Student: The target is the putative protein adenylyltransferase MJ0141 from Euryarchaeota: MEIIEIIKEFKKDISTILKDKLDRVILFGSYARGDYDEESDVDVLILVKEMPTLKEKQKIIKIASRYSLKYDILISPIIYKKTIKTSFIDEVENYGVEV

The starting binder is a nanobody: QVQLVESGGGLVQAGGSLRLSCTASGRTSSIWIMAWFRQAPGKERDRVSAIDLLLDTTWYHDSVKGRFTISRDNAKNTVYLQMNSLKPEDTAVYYCAAKRLGGSRNLRRMDYWGQGTQVTVSS

This is the structural model for those sequences.
Amino acid sequence: MEIIEIIKEFKKDISTILKDKLDRVILFGSYARGDYDEESDVDVLILVKEMPTLKEKQKIIKIASRYSLKYDILISPIIYKKTIKTSFIDEVENYGVEV
Amino acid sequence: QVQLVESGGGLVQAGGSLRLSCTASGRTSSIWIMAWFRQAPGKERDRVSAIDLLLDTTWYHDSVKGRFTISRDNAKNTVYLQMNSLKPEDTAVYYCAAKRLGGSRNLRRMDYWGQGTQVTVSS
Repeated sequence: MEIIEIIKEFKKDISTILKDKLDRVILFGSYARGDYDEESDVDVLILVKEMPTLKEKQKIIKIASRYSLKYDILISPIIYKKTIKTSFIDEVENYGVEV
Repeated sequence: QVQLVESGGGLVQAGGSLRLSCTASGRTSSIWIMAWFRQAPGKERDRVSAIDLLLDTTWYHDSVKGRFTISRDNAKNTVYLQMNSLKPEDTAVYYCAAKRLGGSRNLRRMDYWGQGTQVTVSS
């Protein structure tokens, strides 16, 4: 899938910022299900072992903007500590696509 | 509700430089992306460069990367396109465009357009 390759590249870039903090990157929502349209966000869950600093978050958001402009998509990154258990995390783990 | 006015086009010899300006007026606080497009005769309008005004990230089409630079002056509500090492293939009408917050999620769909400015590069 072309979107999977884009998010793999995105993952590589954010891993240079997060380093050992990065746990997993999961594509979810309509792009993961395959029922997206041109109005859909590209929903990306970033699970971390330790929450990033404000400066690190700002860098990740800028990287997401760069990919969004490059590929004419709107990447919507969400960062959670991997130890947090919610119904949202369970849904993403059940229906998402790990990159 | 937003008006975009381009300036700086003209005739220039190959290898030369031009700087285009796009000044926004009206409800400019609603704009988050500004872009330059160009359309040569018989061709579709293509995006040349874009800037995310909230985050200052930029994008360039491969055909202009390294030669063109998009920048902004927030105090003047103005975006610039510095065009260096111009080629005859750069000849086109150049359009300024802007996308509002809450507009289409497709980042190639712009909400406001200028009237365009002609750039002609002679060999």

How does it sit on the target?

Tutor: All structures and binding effects here are computed, with none measured in a laboratory. Numbering is sequential along each chain, not by an antibody scheme.

The binder's CDR2 lies along a target helix: Leu55 meets Ile61, Thr57 meets Lys62 and Ser65, Asp52 hydrogen-bonds to Ser65, and Trp59 covers Leu69 and Lys70. CDR3 engages the target's acidic loop residues Glu38, Glu39, Asp41 and Asp72, and sets its Leu107 at the end of the helix. Framework Arg47 also pairs with target Asp72.

Student: What does the replacement I33D do in CDR1?

Tutor: It is predicted to bind far worse. Ile33 only grazes target Leu69, but the aspartate variant cannot be placed reliably, so its contacts are unknown. A charge beside that nonpolar side chain may be costly. The starting design remains the parent, the best so far, on which each round builds.

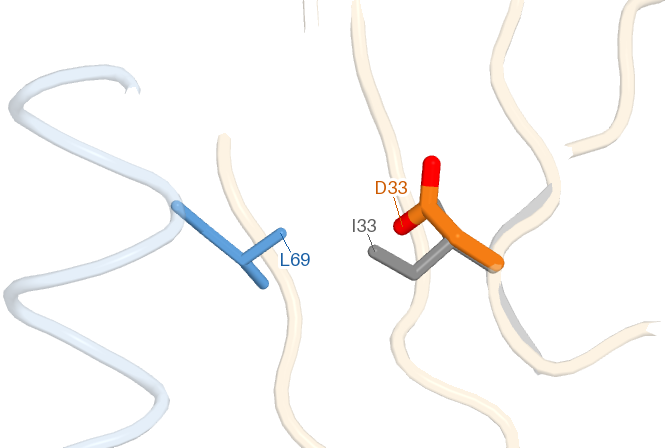
I33D is overlaid on the parent's pose near target Leu69, with the old side chain gray, the new one orange and target residues blue. Dashes in these pictures mark polar contacts in a single prediction; some don't hold up in repeat predictions, and the text doesn't count them.

Student: What about T57V in CDR2?

Tutor: That is a predicted gain, and it becomes the parent. Valine gives up threonine's hydrogen bond to target Ser65, but still rests against Lys62 and Ser65 and adds Arg66. Binder Trp32 also picks up target Leu74. A methyl in place of the hydroxyl probably suits the carbon-rich stems of lysine and arginine.

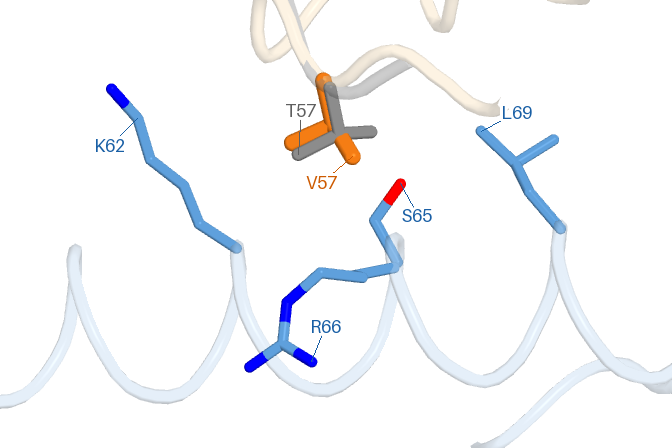
T57V is shown with target Lys62, Ser65, Arg66 and Leu69.

Student: How do S104L and N106D fare together in CDR3?

Tutor: They are predicted to weaken binding. Leu104 loses serine's hydrogen bond to target Glu39. Asp106 trades a hydrogen bond to target Glu38 for a like charge beside it, and binder Arg109 loses its salt bridge to that glutamate. Repulsion is a plausible cause, though neither replacement is isolated.

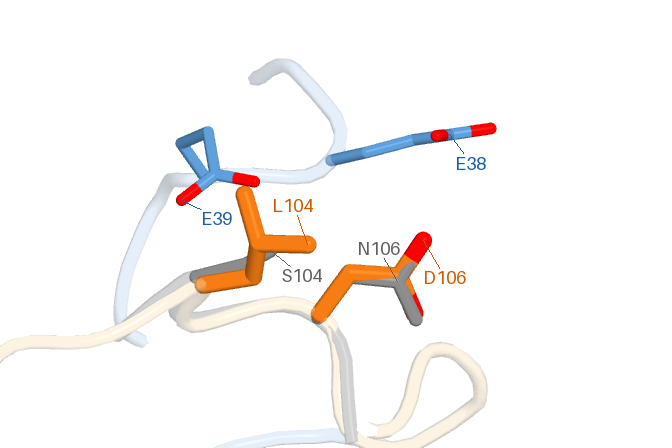
N106D and S104L appear beside target Glu38 and Glu39.

Student: And L55Y with R105Y?

Tutor: The pair is disfavored by the calculation. Tyr55 touches target Ile61, as leucine does. Tyr105 lies against target Ser40, Asp41 and Leu74 and keeps a backbone hydrogen bond to Glu39, but cannot reproduce arginine's salt bridge to Asp41. Binder Leu107 gains a backbone bond to target Asp72. Either tyrosine could be responsible.

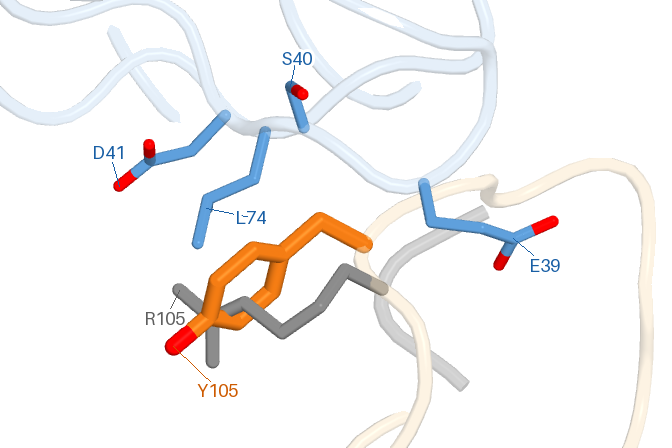
R105Y is drawn among target Glu39, Ser40, Asp41 and Leu74.

Student: What happens with L107F and R109H?

Tutor: Predicted binding is about the same, so the parent stays. Phe107 keeps leucine's contacts with target Ser68, Asp72 and Ile73 and also reaches Leu69 and Leu74. His109 loses arginine's salt bridges to target Glu38 and Glu39. Broader packing may offset the lost charge pairing.

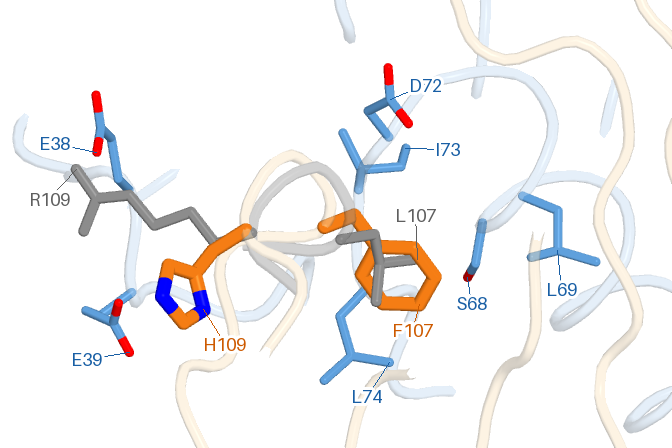
L107F and R109H are shown with target Glu38, Glu39, Ser68, Leu69 and Asp72 through Leu74.

Student: Suppose the round combines L107V and R108N.

Tutor: That gives a large predicted loss. The shorter Val107 lets go of target Ser68 and Ile73, keeping only Asp72. Asn108 hydrogen-bonds to that aspartate but lacks arginine's positive charge, and binder Asn106 loses its hold on target Glu38. Less bulk and less charge could both loosen CDR3.

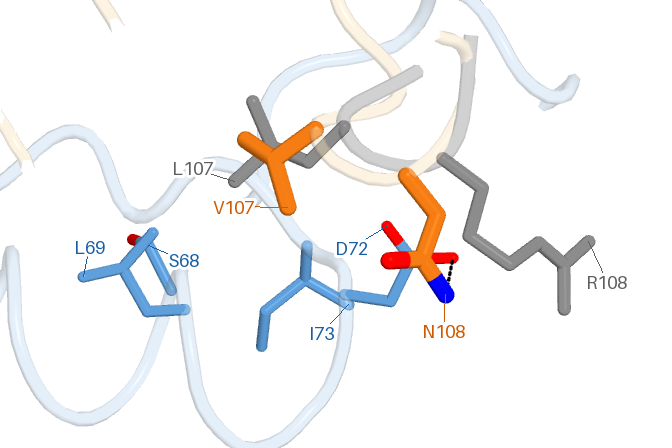
L107V and R108N appear with target Ser68, Leu69, Asp72 and Ile73.

Student: What about D52E and V57A in CDR2?

Tutor: They are expected to reduce affinity. Glu52 loses aspartate's hydrogen bond to target Ser65 and only skims the helix. Ala57 still meets Ser65 but falls short of target Lys62 and Arg66. Both positions seem to fit less closely, despite a new hydrogen bond from the backbone of binder Leu55 to Lys62.

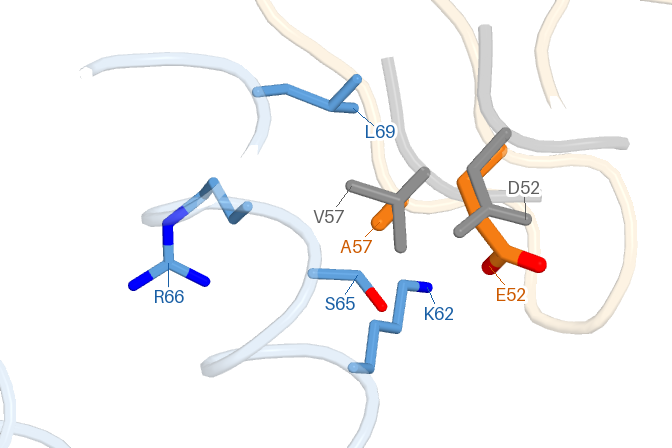
V57A and D52E are drawn with target Lys62, Ser65, Arg66 and Leu69.

Student: How does I33L with G102D come out?

Tutor: It is predicted to bind better, and both replacements carry forward. Leu33 contacts target Leu69, as Ile33 does in the parent, while binder position 102 has no lasting contact before or after. Binder Leu107 shifts from target Ile73 to Leu69 and Leu74. That rearrangement may help, but the contacts offer no clear explanation.

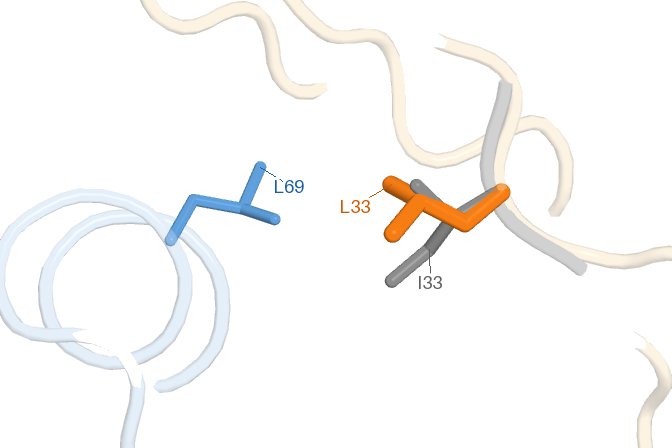
I33L is shown next to target Leu69.

Student: And L101T with R109K in CDR3?

Tutor: This pair is favored by the calculation and joins the parent. Arg109 by now only brushes target Glu39, whereas Lys109 forms a salt bridge with target Glu38. Neither residue at binder position 101 stays in contact. The charge pair may contribute, but so may threonine's influence on the loop.

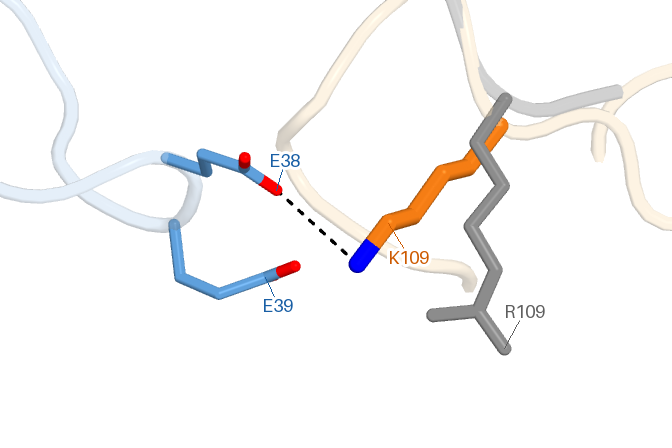
R109K appears with target Glu38 and Glu39.

Student: What do L54A and V57T do?

Tutor: They are predicted to bind worse than the parent. Binder position 54 stays off the target either way. Thr57 regains its hydrogen bond to target Ser65 and loses Arg66, reversing the earlier exchange. This fits a preference for nonpolar packing at 57, although Ala54 may also matter.

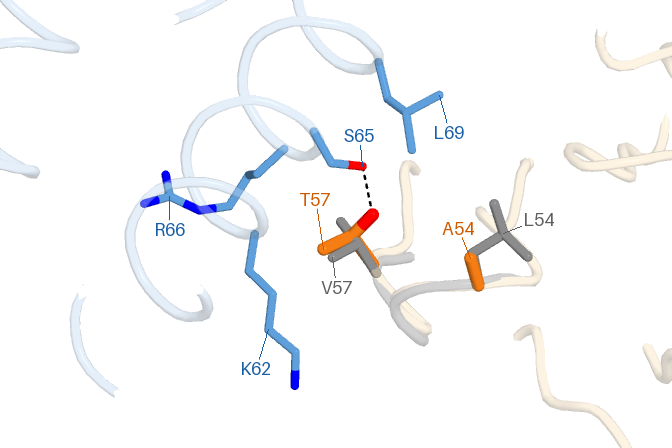
V57T and L54A are shown with target Lys62, Ser65, Arg66 and Leu69.

Student: What comes of L55A with L107M?

Tutor: They are expected to enhance affinity, and both are kept. Ala55 gives up leucine's packing against target Ile61 and Lys62, and its backbone hydrogen-bonds to Lys62. Met107 leaves target Ser68 and Leu69, keeps Asp72 and Leu74, and adds Ile73. Binder Trp59 loses target Lys70. Flexible methionine may follow the target loop better, or alanine may let the backbone approach; this round cannot separate them.

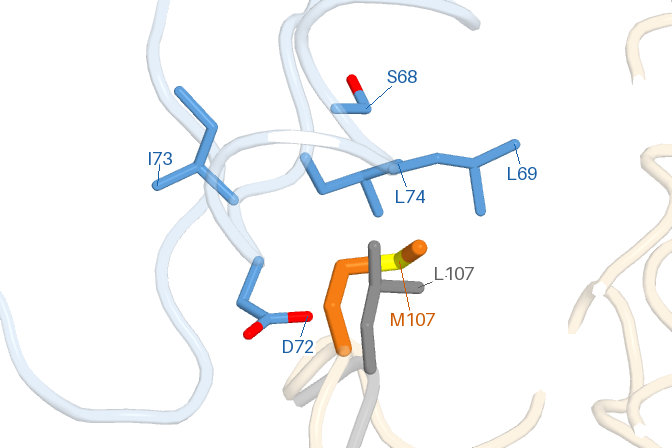
L107M is drawn with target Ser68, Leu69, Asp72, Ile73 and Leu74.

Student: What does R105Y do alone?

Tutor: Predicted affinity hardly changes, and arginine stays. Tyrosine loses the salt bridge to target Asp41 and the backbone bond to Glu39, but lies against Ser40, Asp41 and Leu74, while binder Lys109 gains a salt bridge to Glu39. These changes may balance. That hints at Tyr55 as the cause of the earlier loss, though the parent differs.

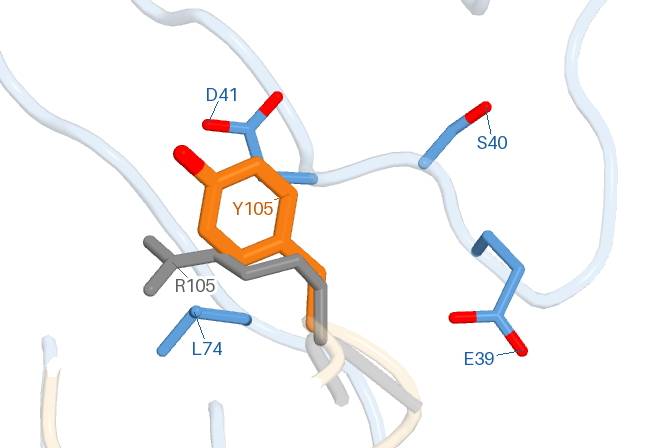
R105Y appears beside target Glu39, Ser40, Asp41 and Leu74.

Student: And S104P with R108I?

Tutor: The result is a predicted loss. Pro104 lacks serine's hydrogen bond to target Glu39, and Ile108 loses both the packing and the salt bridge that arginine has with target Asp72. Binder Leu33 also slips off target Leu69. New contacts elsewhere in CDR3 apparently fail to compensate, and proline may constrain the loop.

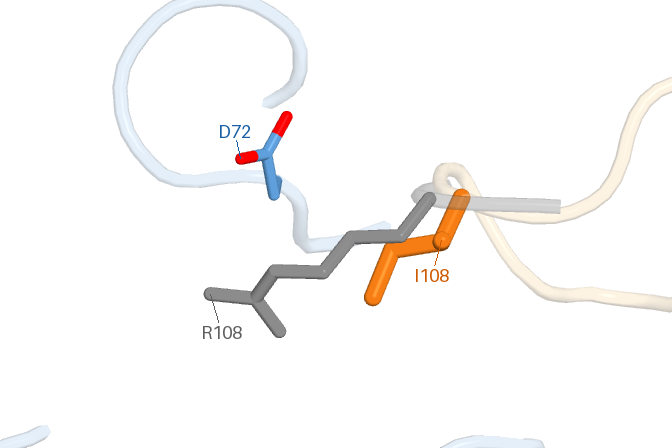
R108I is shown with target Asp72.

Student: How does D52E fare by itself?

Tutor: It is predicted to weaken binding greatly. The hydrogen bond to target Ser65 disappears again, leaving only glancing contact with Ser65 and Leu69. The charge is unchanged, so length is the likely problem: an extra methylene may carry the carboxylate past its partner.

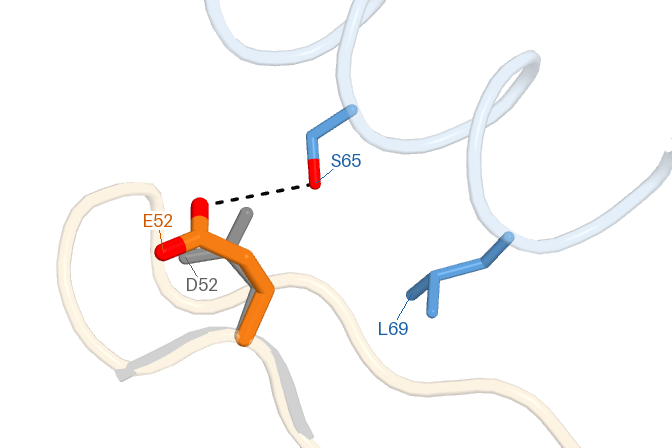
D52E is drawn beside target Ser65 and Leu69.

Student: What about L33V with R105K?

Tutor: The calculation disfavors them. Lys105 retains arginine's contacts, including the salt bridge to target Asp41, while the shorter Val33 scarcely reaches target Leu69. That casts suspicion on valine without isolating it. Among other shifts, binder Asn106 loses target Glu38 and binder Met107 loses target Leu74.

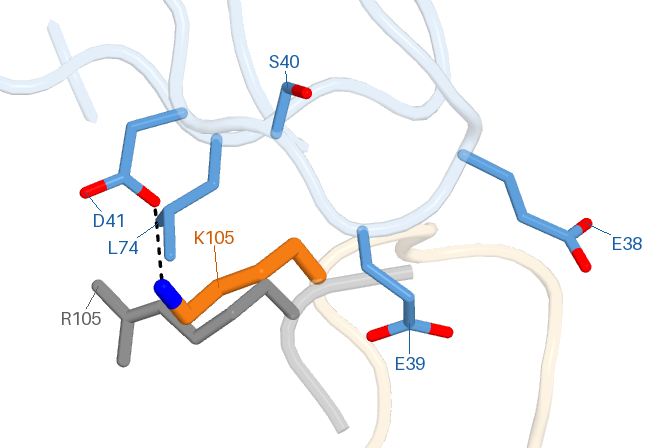
R105K appears with target Glu38, Glu39, Ser40, Asp41 and Leu74.

Student: What is the effect of R108K?

Tutor: It is predicted to bind about equally well, and the parent is retained. Lysine still leans on target Asp72, though without the salt bridge. A positive side chain in contact there may be enough.

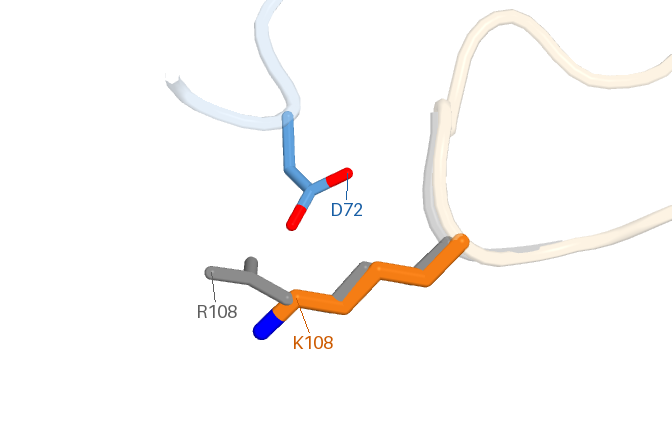
R108K is shown beside target Asp72.

Student: And W59R in CDR2?

Tutor: The calculation is essentially indifferent, so tryptophan stays. Arginine keeps the contact with target Leu69 and adds Lys70. Its long carbon stem may stand in for the ring's nonpolar surface.

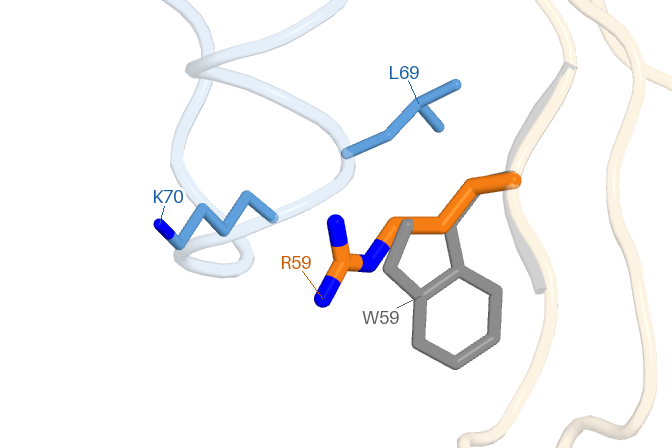
W59R is drawn with target Leu69 and Lys70.

Student: What does D56E do?

Tutor: Expected affinity stays level, and the replacement is not kept. Both acids make only marginal contact with target Lys62, so the extra length probably has no close fit to disturb.

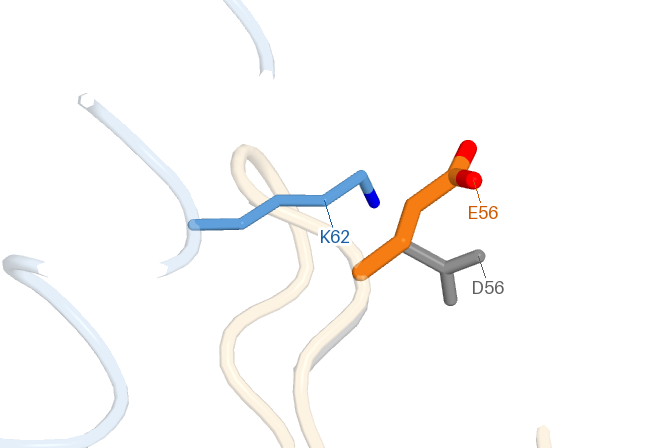
D56E appears near target Lys62.

Student: How about S104K?

Tutor: It is neutral in the prediction, leaving the parent in place. Lysine loses serine's hydrogen bond to target Glu39 and hardly engages it. The bond may be dispensable, or a positive charge near the acidic loop may make up for it.

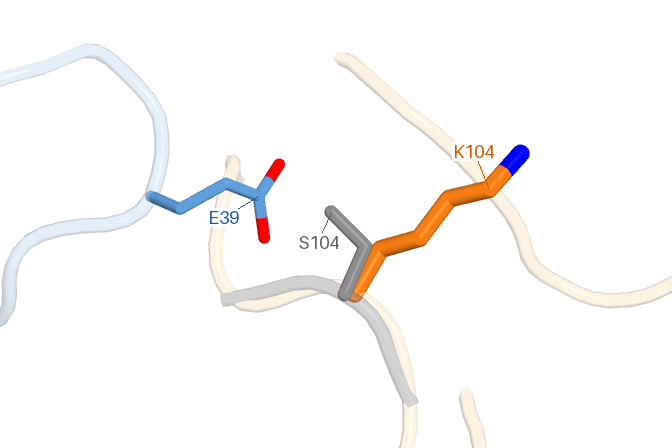
S104K is shown with target Glu39.

Student: Which design comes out best overall?

Tutor: The one carrying I33L, L55A, T57V, L101T, G102D, L107M and R109K. It is predicted to bind far better than the starting design, and its interface is modelled with confidence. The salt bridge from binder Lys109 to target Glu38 is no longer among its steady contacts.

Its sequence is: QVQLVESGGGLVQAGGSLRLSCTASGRTSSIWLMAWFRQAPGKERDRVSAIDLLADVTWYHDSVKGRFTISRDNAKNTVYLQMNSLKPEDTAVYYCAAKRTDGSRNMRKMDYWGQGTQVTVSS

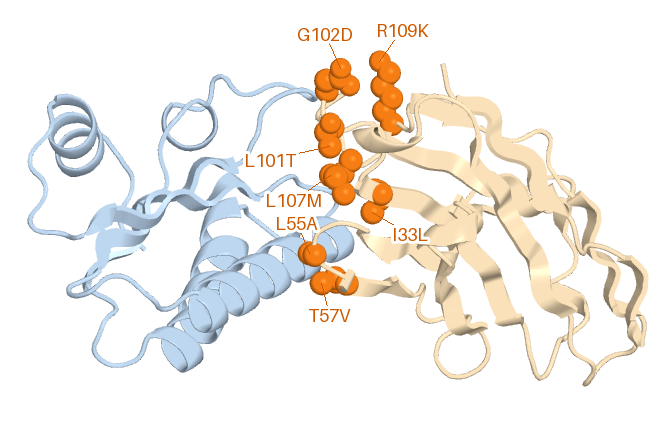
The whole final complex shows the target in pale blue and the binder in pale orange, with side chains that differ from the start as orange spheres.

Student: What does this target want from a binder?

Tutor: Along the target helix, the predictions favor a close fit: a short aspartate at binder position 52 to bond with Ser65, a valine at 57 against Lys62, Ser65 and Arg66, and a leucine-sized nonpolar residue at 33 against Leu69. Binder position 59 can cover that leucine with tryptophan or arginine, and alanine suffices at 55.

At the target loops, they favor a sizeable hydrophobic residue at binder position 107, with methionine in the best design, flanked by long side chains. Arginine or tyrosine serves at 105 against target Asp41 and Leu74, and arginine or lysine at 108 against target Asp72. Framework Arg47 also pairs with Asp72, though no round tests it.

The clearest things to avoid in the binder are aspartate at 33 and glutamate at 52. With less certainty, because the replacements come in pairs, the predictions also disfavor shrinking 33, 57 or 107, removing the positive charge at 108, and placing an acid at 106 beside target Glu38.